# A helical minibinder for an Acinetobacter ricin B lectin domain-containing protein

Target sequence: MEAQANQAVIALKPAAQLLYDSYAENRHELSALAQQQLQRYEQQQQNIYRLNRWMNVYRADLEHAKPEAQTALEGFVTQLGLANEDLLAEATLLKNRNNCLKVETLATGQKNVYISGASACTGDDTEQWIYDGLGRIHSKAEIDLCLSNNSNVVTLASCSTTQDSQVWTMHTETGTIRQGAQCFDLEHGYLKDNRARLIRYGCTGGANQQWTQLSANNSLQLAYLTPENLRLMLK

Starting binder sequence: MSLDIDKVTDDDEMLEFFGDLVSAVILNHKLNTKIFELLARGGDPEEIRELIEVDIEVSEEIEDALDRMDERYRRRR

The target is a ricin B lectin domain-containing protein from Acinetobacter, and the 77-residue binder lays two helices across a largely helical site on it. At one end, binder Phe18 sits among target Leu51, Trp54, Met55, Tyr58 and Phe76. The middle is polar, with target Gln37, Arg40 and Gln44, and the far end reaches target Glu29 and Leu33. All structures and binding outcomes here are predicted by computation, not measured.

Each variant is compared with the working design, the best so far.

## The flanks of the two helices

The first variant, Lys30Arg with Lys34Arg, leaves predicted binding unchanged. On helix 1, Arg30 keeps the lysine's contact with target Leu225 and adds Met233, while position 34 loses a glancing touch on Leu225. Both edits preserve positive charge, which may be why they matter little.

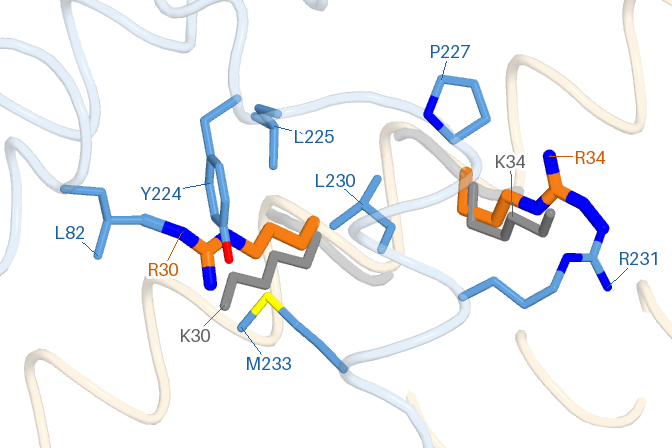
Lys30Arg and Lys34Arg, overlaid near target Leu225 and Met233, with old side chains gray, new ones orange and target residues blue. In every panel, a dashed line is a polar contact in that particular model; a bond that most other predictions lack is treated as absent in the text.

Ala40Ile with Gly42Trp ranks about level with the working design. In the binder's loop, tryptophan rests against target Tyr23 and Leu30, where glycine hardly reached the surface, but Ile40 finds no lasting partner. The added hydrophobic contact brings no net gain.

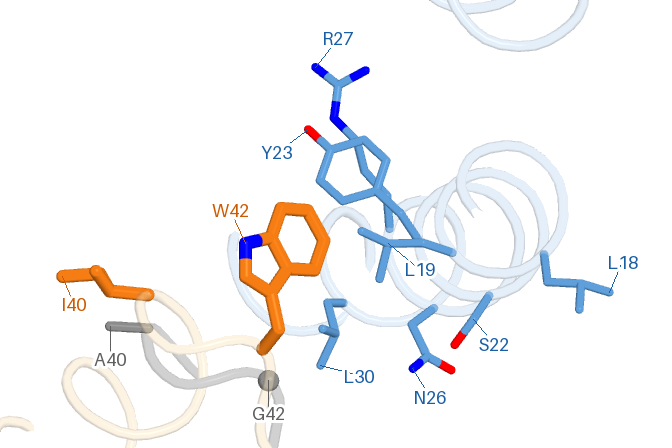
Gly42Trp and Ala40Ile near target Leu19, Tyr23 and Leu30.

Pairing Ala40Gln with Asp70Asn makes no appreciable difference to predicted binding. Gln40 only grazes target Tyr224. On helix 2, Asn70 stays against target Trp54 but gives up the aspartate's hydrogen bond to it and its salt bridge to target Arg50, suggesting that these bonds are dispensable here.

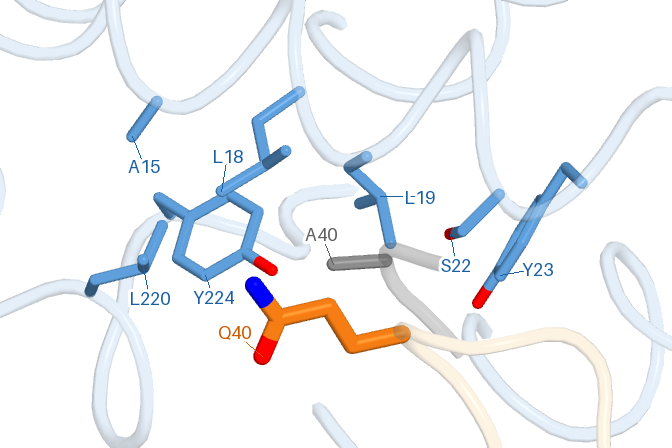
Ala40Gln near target Leu19, Tyr23 and Tyr224.

Pro45Lys with Leu51Phe is predicted neither to stabilize nor to destabilize the complex. The proline touched target Glu29 and the leucine target Pro227, whereas neither replacement holds a contact. Those peripheral interactions probably contribute little.

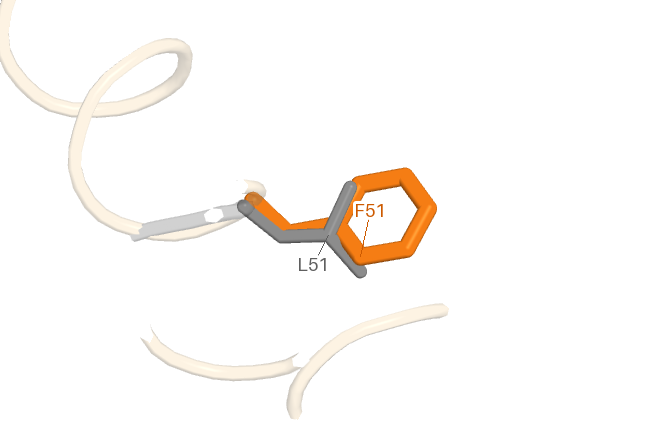
Leu51Phe, with the old binder overlaid on the new pose and no target residue close enough to draw.

With Glu50Asp and Met69Thr, the ranking holds steady. The shorter Asp50 no longer reaches target Pro227, while Thr69 preserves the methionine's contact with target Trp54, which may explain why it is tolerated.

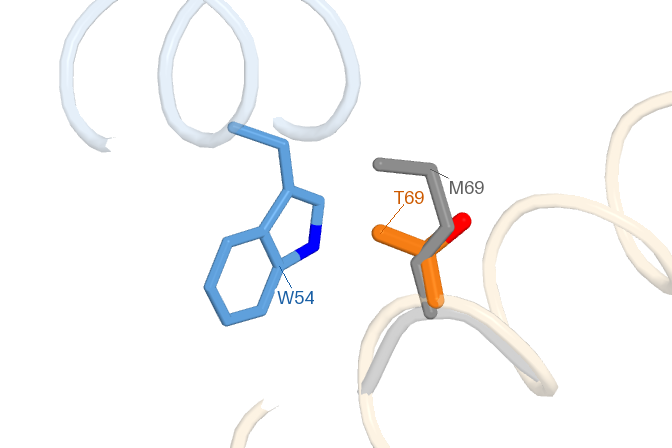
Met69Thr beside target Trp54, with the old binder overlaid.

The Leu39Phe and Glu53Gln variant is an equivalent predicted binder. Phenylalanine meets the same hydrophobic patch as leucine, target Leu30, Leu33 and Ala34, and position 53 has no steady partner in either form. The starting sequence remains the working design.

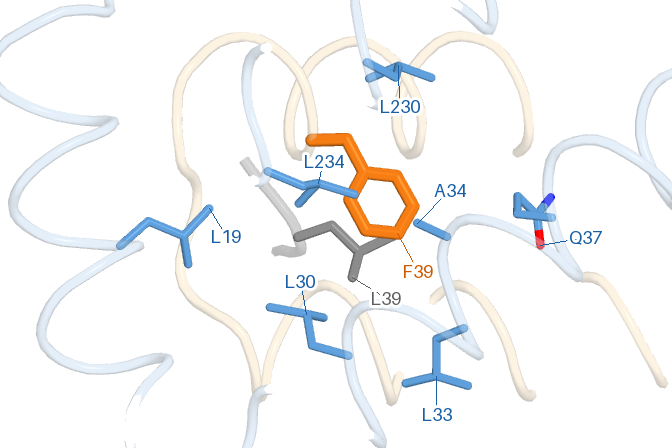
Leu39Phe beside target Leu30, Leu33 and Ala34.

## The middle of helix 1

Leu31Tyr with Asn32Arg reduces predicted binding. Tyr31 keeps the contact with target Leu230 and adds a hydrogen bond to the backbone of target Thr226. Arg32, however, loses the asparagine's hydrogen bonds to target Gln37 and Gln44 and brings a positive charge close to target Arg40. The pose shifts. Repulsion is a plausible cause, though the edits are not tested separately.

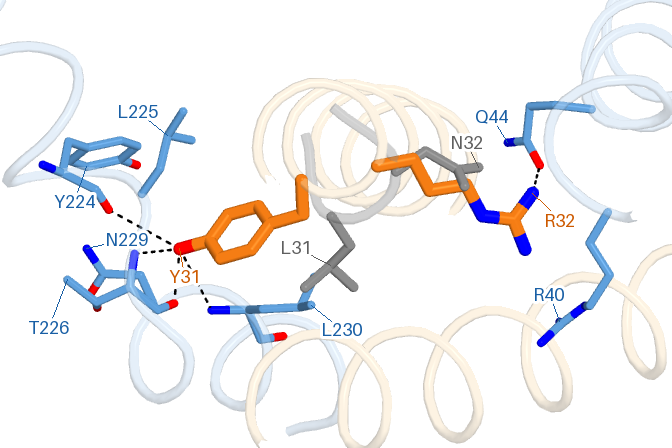
Asn32Arg and Leu31Tyr near target Arg40, Gln44, Thr226 and Leu230.

Val25Trp with Phe36Gln ranks worse. Tryptophan retains the valine's contacts with target Ile48 and Leu80 and donates a hydrogen bond to the backbone of target Gln44. Gln36 largely abandons the surface that phenylalanine covered on target Gln37, Leu38 and Tyr41, a loss that may outweigh the gain.

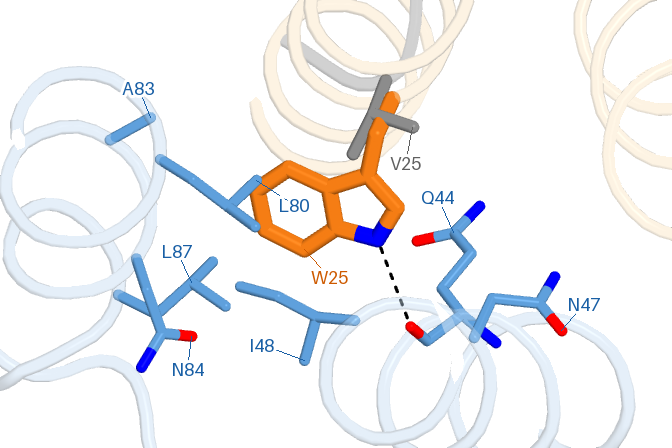
Val25Trp among target Gln44, Ile48, Leu80 and Ala83.

## The helix ends and neighboring surfaces

Asp11Pro with His29Ser gives a better predicted binder. Near the start of helix 1, where proline is generally well tolerated, Pro11 trades a hydrogen bond to target Tyr58 for contact with target Ala65 and Lys66. The small Ser29 hydrogen-bonds to the backbone of target Ala83, which histidine only brushed. Binder Asp12 now meets target Lys66, and binder Met14 and Phe18 reach target Leu62. Either edit or both may seat the helix more closely, and both enter the working design.

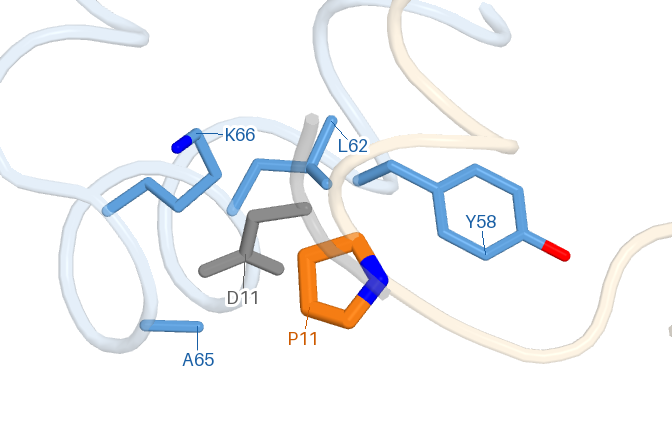
Asp11Pro near target Tyr58, Leu62, Ala65 and Lys66.

Asp12Phe with Ala40Asp is predicted to destabilize the complex. Asp12 formed a salt bridge with target Lys66, and Ala40 had come to lie against target Leu19; neither replacement keeps a partner. Losing the charge pair, or placing a carboxylate near a leucine, could account for the result.

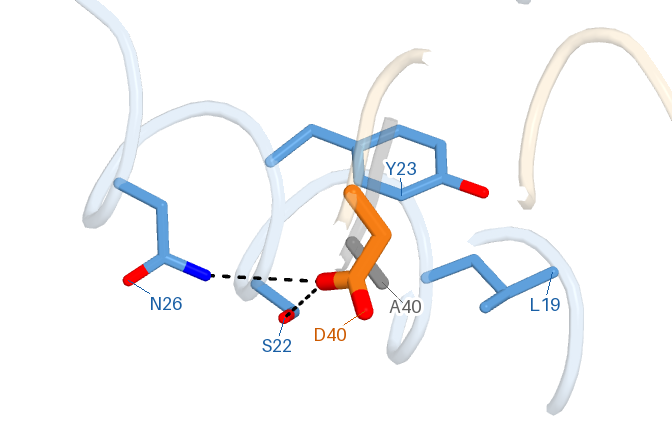
Ala40Asp near target Leu19, Ser22, Tyr23 and Asn26.

Met14Pro with Ile52Tyr ranks far worse. Tyr52 extends the isoleucine's contact with target Leu33 to Gln36, Gln37 and Arg40, adding hydrogen bonds to the target backbone. Pro14, though, loses target Leu62, and binder Asp12 loses its salt bridge. Position 14 lies deeper in the helix than position 11, so proline's missing amide hydrogen may be more disruptive there.

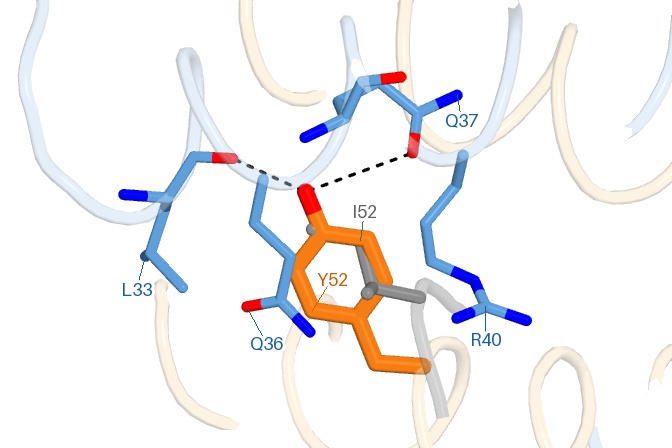
Ile52Tyr beside target Leu33, Gln36, Gln37 and Arg40.

Predicted binding is reduced by Leu39Met with Met69Leu. Met39 keeps target Ala34 and touches Tyr23 and Gln37, but its backbone no longer hydrogen-bonds to Tyr23. Binder Met69 spans target Trp54 and Tyr58 in this working design, whereas leucine reaches only Trp54. The pose shifts, and binder Pro11 and Asp12 lose contact with target Lys66.

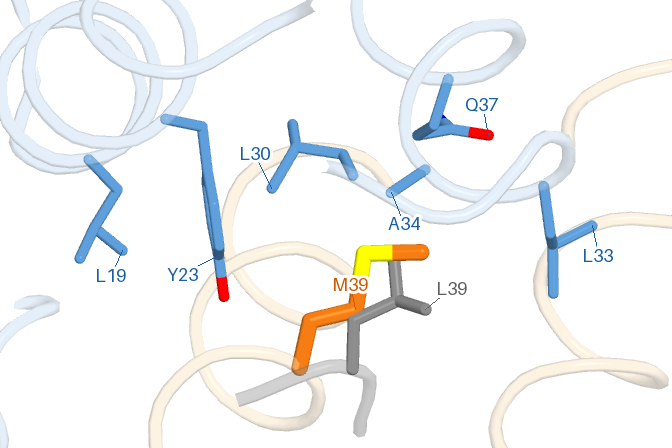
Leu39Met near target Tyr23, Ala34 and Gln37.

Met1Leu with Met69Leu makes a poorer predicted binder. Position 1 has no lasting target contact before or after, which points toward Leu69. Again it misses target Tyr58, the pose moves, and binder Asp12 parts from target Lys66. Methionine's long, flexible chain may fit this aromatic surface better than a branched one.

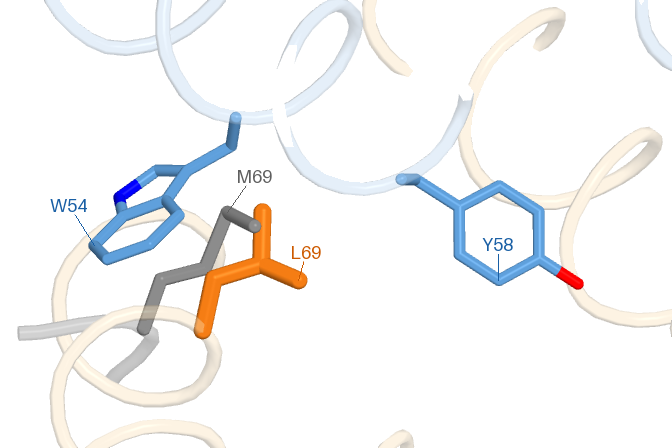
Met69Leu beside target Trp54 and Tyr58.

Ile26Arg with Met69Tyr ranks below the working design. Position 26 exchanges target Gln79 for Ala83 as the pose shifts, and Tyr69 touches target Trp54 but not Tyr58, so bulk alone seems insufficient. Threonine may have been tolerated earlier because Met69 then had no Tyr58 contact to lose.

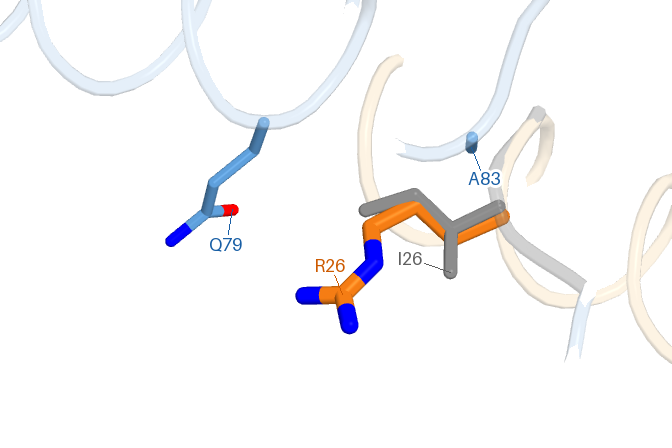
Ile26Arg near target Gln79 and Ala83, with the old binder overlaid.

## The polar center and the outer edges

Asn32Leu with Asp55Glu improves predicted binding. Both original residues hydrogen-bonded to target Gln37 and Gln44. In a shifted pose, Leu32 nestles against target Arg40, Gln44 and Leu87, while the longer Glu55, on helix 2, forms a salt bridge with Arg40. Target Gln44 finds new hydrogen-bond partners in binder Asn28, Ser29 and the Val25 backbone.

The pair plausibly suits both parts of the target arginine, its hydrocarbon stem and its charged tip, where binder Arg32 had offered a like charge. Neither edit can be credited alone, and both are carried forward.

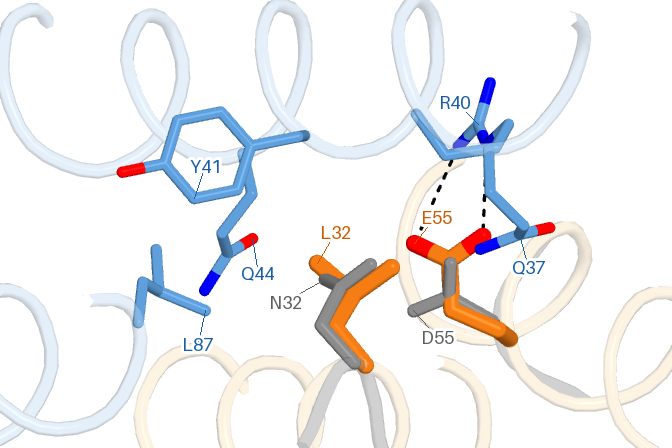
Asn32Leu and Asp55Glu near target Gln37, Arg40, Gln44 and Leu87, with the old binder overlaid.

Met14Val with Gly43Gln is predicted to destabilize the complex greatly. Val14 still touches target Tyr58 and Leu62, and loop position 43 loses only a faint contact with target Leu30. The pose shifts, and binder Ser59 loses its hydrogen bonds to target Arg40 and Asn47. The local contacts do not explain so large a drop; valine's low helix propensity or the loss of a flexible loop glycine may contribute.

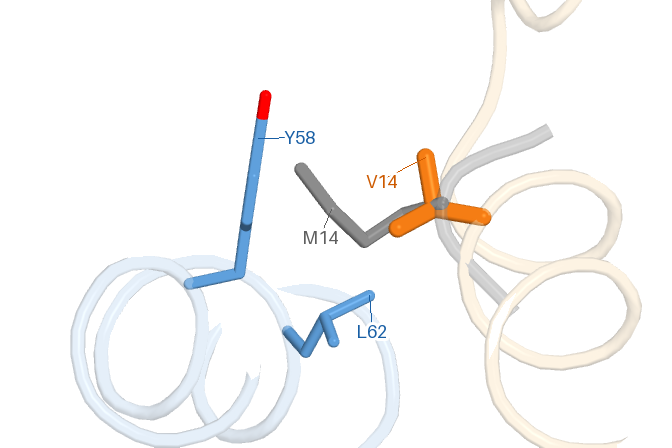
Met14Val beside target Tyr58 and Leu62.

## The whole interface

The best design carries Asp11Pro, His29Ser, Asn32Leu and Asp55Glu. It ranks far better than the start, and its interface is predicted with confidence.

Final sequence: MSLDIDKVTDPDEMLEFFGDLVSAVILNSKLLTKIFELLARGGDPEEIRELIEVEIEVSEEIEDALDRMDERYRRRR

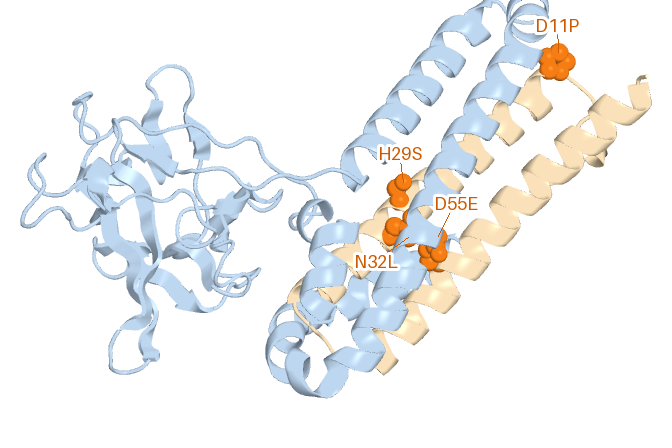
The final complex, with the target pale blue, the binder pale orange and side chains that differ from the start as orange spheres.

The predictions favor a hydrophobic face on helix 1, with binder Phe18 among the target's aromatic residues, supported by Met14, Leu15, Leu21, Val22 and Val25. Nearby, they favor binder Pro11 and an acidic residue at 12 against target Lys66, and a flexible methionine at 69 across target Trp54 and Tyr58. At the center, the preferred combination is a small hydrogen-bonding side chain at 29, leucine at 32 and glutamate at 55, arranged around target Arg40, Gln44 and Ala83.

Extra bulk around binder positions 39 to 42 brings no predicted benefit. Because edits come in pairs, the warnings are tentative, but the predictions argue against a positive charge at 32, tryptophan at 25 combined with a polar residue at 36, and losing the Asp12 salt bridge. They weigh most heavily against the variants that replace Met14 with proline or valine, alongside tyrosine at 52 or glutamine at 43, respectively.